Q: The target is an ESAT-6-like protein from Mycobacteriaceae: MSLRVTADELEQHAVFADSVANQLIDRHMKLAGRMTDLLSSGWTGAGADACQAAWDEWNEGFRLMIQGLTDEAQALQLASTAYRNSDTDAATRLHDAGTQL

The starting design is a 92-residue minibinder: MERKRLKKILKLLASSATSFLEAAEELLDSDDFEDYFTEQLRKFKAIAKELKRKGEDEEVVEELEEIIELFEEEHKAARKAIKKLKKKAKKS

Computed backbone of the complex, before any changes:
Amino acid sequence: MSLRVTADELEQHAVFADSVANQLIDRHMKLAGRMTDLLSSGWTGAGADACQAAWDEWNEGFRLMIQGLTDEAQALQLASTAYRNSDTDAATRLHDAGTQL
Amino acid sequence: MERKRLKKILKLLASSATSFLEAAEELLDSDDFEDYFTEQLRKFKAIAKELKRKGEDEEVVEELEEIIELFEEEHKAARKAIKKLKKKAKKS
Repeated sequence: MSLRVTADELEQHAVFADSVANQLIDRHMKLAGRMTDLLSSGWTGAGADACQAAWDEWNEGFRLMIQGLTDEAQALQLASTAYRNSDTDAATRLHDAGTQL
Repeated sequence: MERKRLKKILKLLASSATSFLEAAEELLDSDDFEDYFTEQLRKFKAIAKELKRKGEDEEVVEELEEIIELFEEEHKAARKAIKKLKKKAKKS
């Protein structure tokens, strides 16, 4: 039915968004390891300070991007669940309306 | 409550979730978000260029240049992923 198809599509999108987030996290972990090693290597001076600052900003931007993707995945999953529960709730509400009212 | 009214209410609930999805995609697609990453990448490149010019810390320059390649790959992967998510959103 239309509600069930919509729920499946929303869930597929949620899974895709989570997959994207995980792939980006994997790439970032490799980058973070190397950058952390470089910044803790004994390198000092104005260049090292500027690099640390730029790295801090990149990390914050990356975190915000992952949060956005994760929030999208959660919203899609909640919507999918709501659509699925609406099919069940519709049947339950028809039953409840006949007995409670 | 009639089936038509119940279906309408359920559709309104689902549209709320769609609105969250659209907002998240707009945030990820914003020029400010893209400019933010581009600005930081430019800073890393400038640092490497200045170290090269001074002839200082040759091993640091080599490592930073390799790290810059990883930054470019991460940025490219993020843009590609956002573009794919936009395509899925338009089809829904």

Where do they meet?

A: The binder's three helices lie along the target's helices. The site includes the target's nonpolar L31, M35, L38, W55, W58 and M65, along with charged R34, E57 and E72. All structures here are computed models, and all outcomes are predictions from them, not measurements. Each design mutates the best binder so far, the incumbent, and is compared with it.

Q: What does F71K do in the binder's third helix?

A: It is predicted to be strongly deleterious. F71 rests against the target's L31, M35, W55 and W58, whereas the lysine design cannot be placed with confidence. Burying a charge among these nonpolar side chains is probably costly.

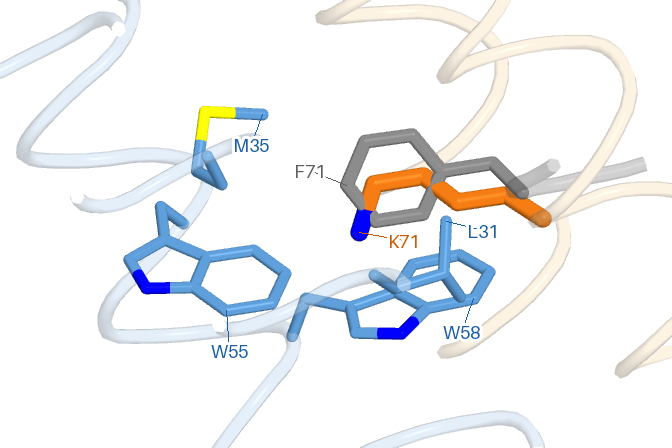
F71K beside target L31, M35, W55 and W58, with the old side chain gray, the new one orange and target residues blue. Throughout, dashed lines are the polar contacts of just the one model drawn; the description keeps to bonds found in a majority of the models.

Q: And L10R, in the first helix?

A: This design is predicted to bind more tightly and becomes the incumbent. The leucine touches target S86, while the arginine only grazes target M1 and L3. Elsewhere, binder L6 and E74 gain contact with target L94 and R27, and binder L28 leaves target M65. These changes offer no clear explanation for the gain.

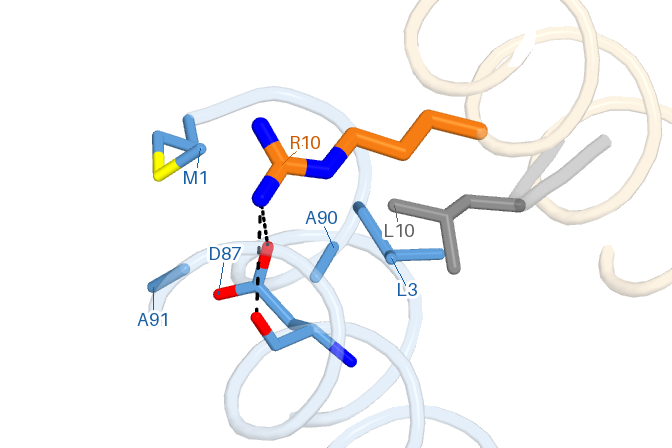
L10R near target M1, L3 and D87, with the old binder laid onto the new pose.

Q: How does F44W fare in the second helix?

A: Binding is predicted to be much weaker. F44 nestles among target M35, C51, A54, W55 and W58, and tryptophan loses C51 and W58. The larger ring may fit this space poorly.

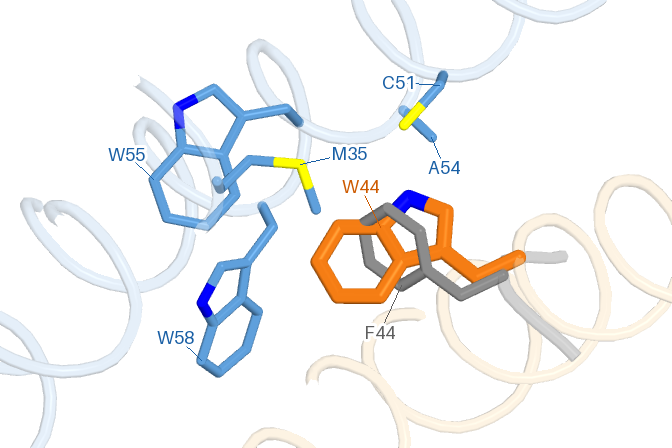
F44W with target M35, C51, A54, W55 and W58.

Q: What about L6R, near the binder's N-terminus?

A: It is predicted to be neutral, so the incumbent stays. Contact with target L94 gives way to contact with target L3 and a salt bridge to target D87, apparently an even trade.

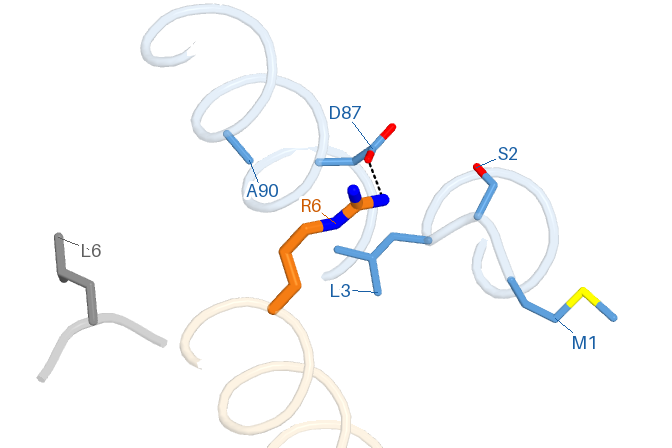
L6R near target L3, D87 and A90, with the old binder laid onto the new pose.

Q: What happens with A81W in the third helix?

A: The mutation is predicted to be deleterious. Alanine sits against target V20. Tryptophan also reaches target F16, but the pose shifts, suggesting that its bulk is hard to accommodate.

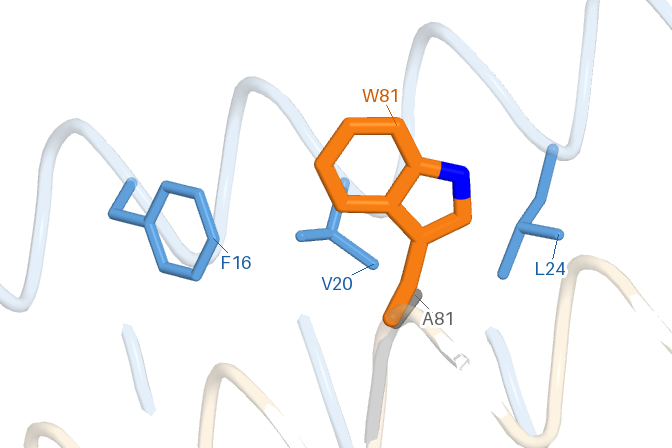
A81W with target F16, V20 and L24.

Q: And L21T/K88W, in the first and third helices?

A: Together they are predicted to be neutral and are not kept. In the incumbent's model, L21 touches target L10 and H13, while threonine finds no steady partner. K88 lies against target F16 and makes a backbone hydrogen bond with target H13. Tryptophan loses that bond but touches target Q12, H13 and F16. The mutations could offset each other, or both could matter little.

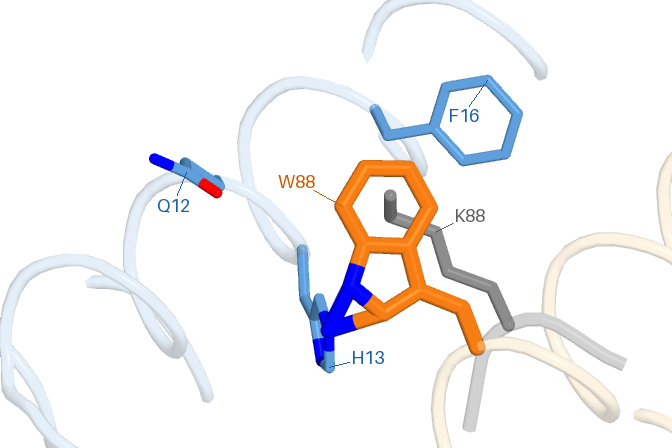
K88W with target Q12, H13 and F16.

Q: What does K88P do?

A: Weaker binding is predicted. Proline holds neither of the lysine's contacts with target H13 and F16, and binder L85 loses target V20. Proline lacks a backbone NH and may distort the end of this helix.

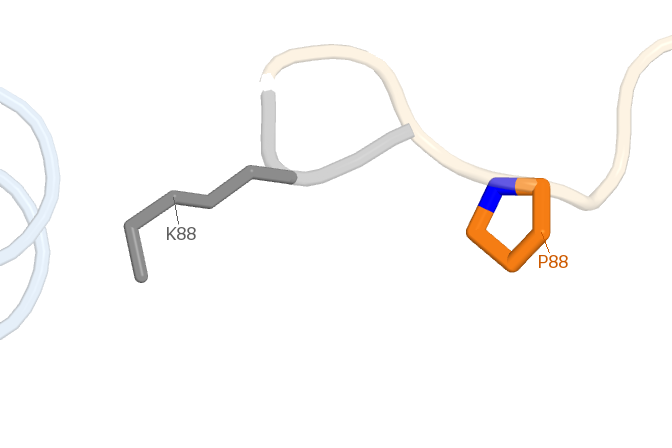
K88P, with the old binder laid onto the new pose and no target residue close enough to draw.

Q: How about E63F, in the third helix?

A: It is predicted to be highly deleterious. E63 forms a salt bridge with target R34 and touches target L38. Phenylalanine contacts both, plus target D37, but cannot pair with the arginine's charge, which probably explains the loss.

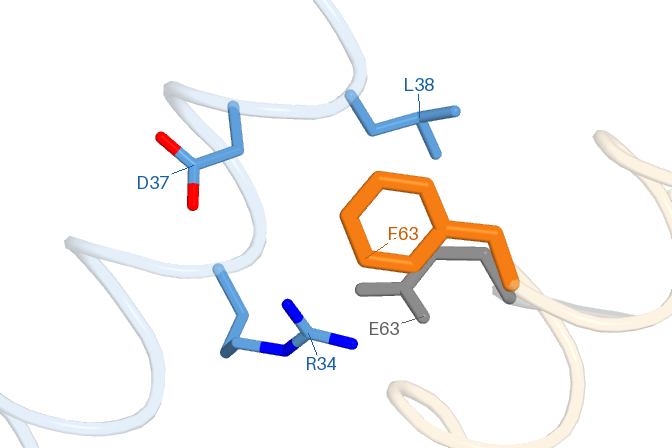
E63F with target R34, D37 and L38.

Q: What comes of L21A/F44Y?

A: The pair is predicted to bind more weakly. Alanine gives up the leucine's contacts with target L10 and H13. Tyrosine keeps most of the phenylalanine's neighbors but loses target W58, and binder Y36 rearranges its hydrogen bonds. The added hydroxyl may suit this nonpolar spot poorly, though the effects of the mutations cannot be separated.

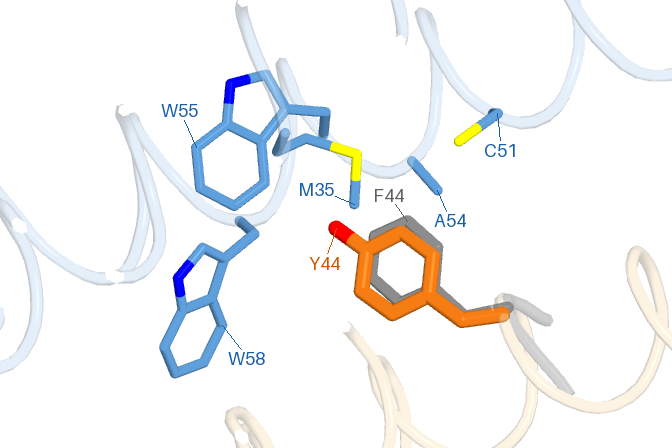
F44Y with target M35, C51, A54, W55 and W58.

Q: And F44R?

A: This design is predicted to bind far more weakly, and its model has no reliable binding arrangement. Arginine would bring a charge where the ring meets target M35, W55 and W58. Taken together, the variants suggest that this position is sensitive to both shape and polarity.

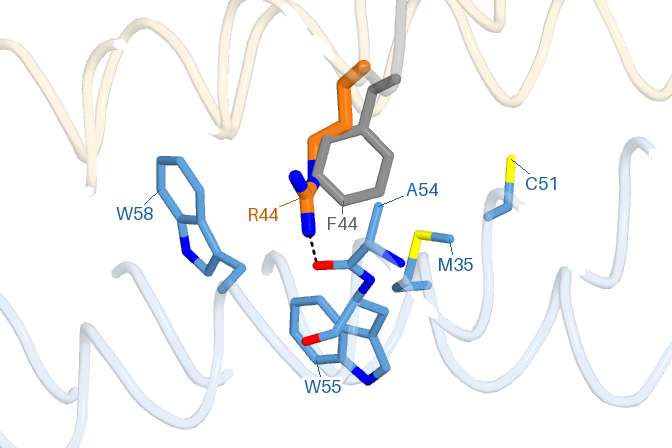
F44R with target M35, C51, A54, W55 and W58.

Q: What is the effect of F71Y?

A: It is predicted to be severely deleterious. Tyrosine retains target W58 but loses L31, M35 and W55. As with lysine, a polar group seems unwelcome here, and the hydroxyl also lengthens the side chain.

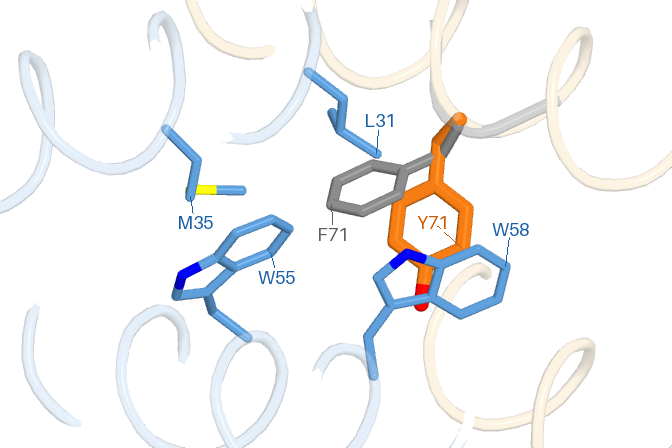
F71Y with target L31, M35, W55 and W58.

Q: How does F20I/F71L, in the first and third helices, compare?

A: The combination is predicted to be beneficial and becomes the incumbent. F20 spans target A75, L76 and A79, while isoleucine touches just L76. Leucine at 71 keeps target L31 and W58 but releases M35 and W55, and binder L41 now reaches W58. Smaller nonpolar side chains may let the helices settle better, but neither mutation can be credited alone.

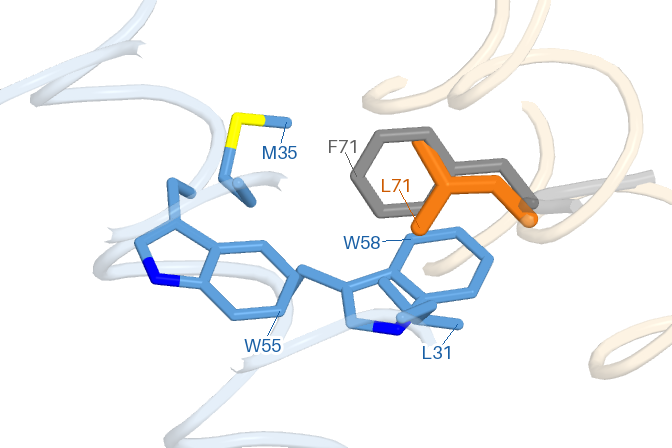
F71L with target L31, M35, W55 and W58.

Q: What about F37S, in the second helix?

A: The prediction is neutral, and F37 stays. Serine keeps target W58 but loses G61 and F62. New contacts from binder L28 to target E72 and binder I82 to target M65 may compensate.

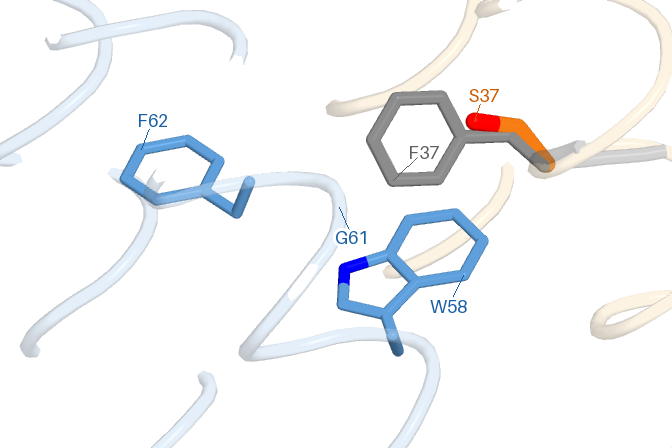
F37S with target W58, G61 and F62.

Q: And Q40I, a turn further along?

A: It is predicted to bind more tightly and takes over as the incumbent. Isoleucine keeps the glutamine's contacts with target E57 and W58 and adds A54, plausibly extending the nonpolar patch beside binder F44. Target E57 also exchanges a hydrogen bond with binder Y36 for a salt bridge with binder K43.

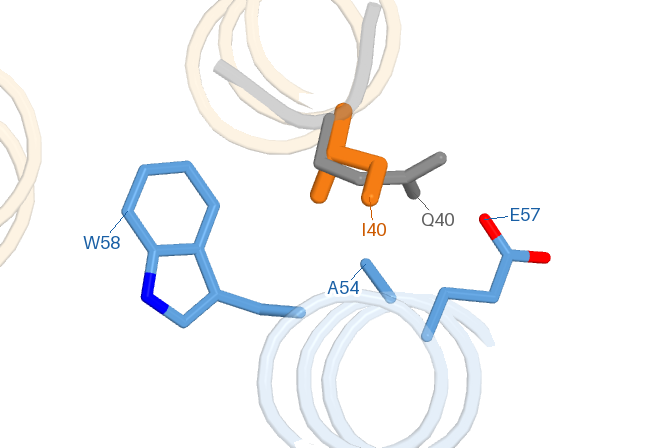
Q40I with target A54, E57 and W58.

Q: What does L6R/I47E do, across the first and second helices?

A: Predicted binding is about the same, so neither is kept. L6 now only brushes target R93, while arginine forms a salt bridge with target D89. Glutamate at 47 retains target A50 and C51 but loses G47, and binder E74 loses its hydrogen bond to target W58. Since L6R alone is neutral in an earlier design, position 47 may tolerate a charge.

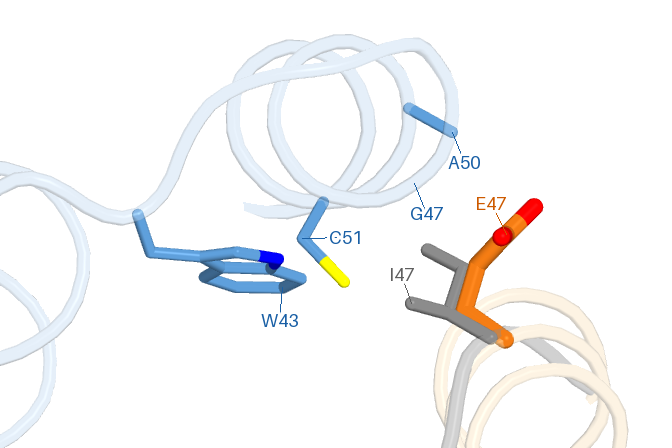
I47E with target W43, G47, A50 and C51.

Q: And A89H, near the binder's C-terminus?

A: It is predicted to be neutral and is not adopted. Histidine makes fuller contact with target H13 than alanine does, but this peripheral contact seems to add little.

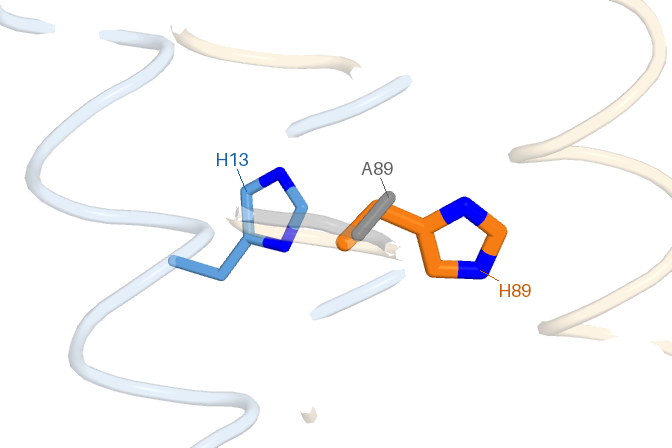
A89H with target H13.

Q: Which design is best overall?

A: The one carrying L10R/F20I/Q40I/F71L, which is predicted to bind far more tightly than the start, with a confidently modeled interface. Its sequence is: MERKRLKKIRKLLASSATSILEAAEELLDSDDFEDYFTEILRKFKAIAKELKRKGEDEEVVEELEEIIELLEEEHKAARKAIKKLKKKAKKS

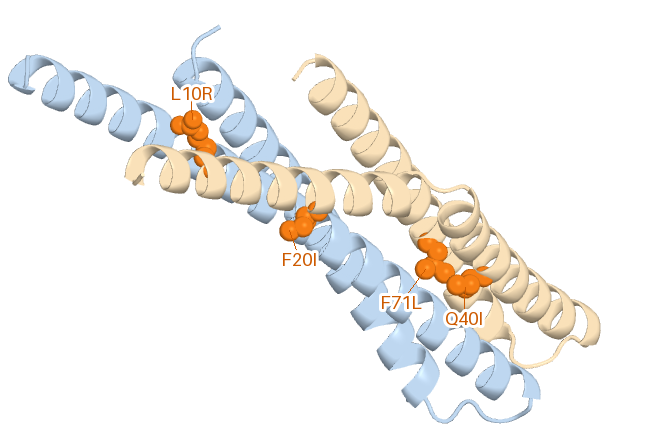
The final complex, with the target pale blue, the binder pale orange and side chains that differ from the start as orange spheres.

Q: What does this target want from a binder?

A: The predictions favor a well-fitted nonpolar core against target L31, M35, A54, W55 and W58. On the binder, that means phenylalanine at 44, isoleucine at 40 and a nonpolar residue at 71, where leucine is favored in combination with isoleucine at 20. They also favor glutamate at 63, opposite target R34, and a small residue at 81, against target V20. Arginine at 10 is favored for reasons that remain unclear, while binder positions 6, 37 and 89, and perhaps 47, appear more permissive.

The predictions argue against charges or hydroxyls at binder positions 44 and 71, tryptophan at 44 or 81, phenylalanine at 63 and proline at 88. In these models, fit and matching chemistry count for more than simply touching more of the target.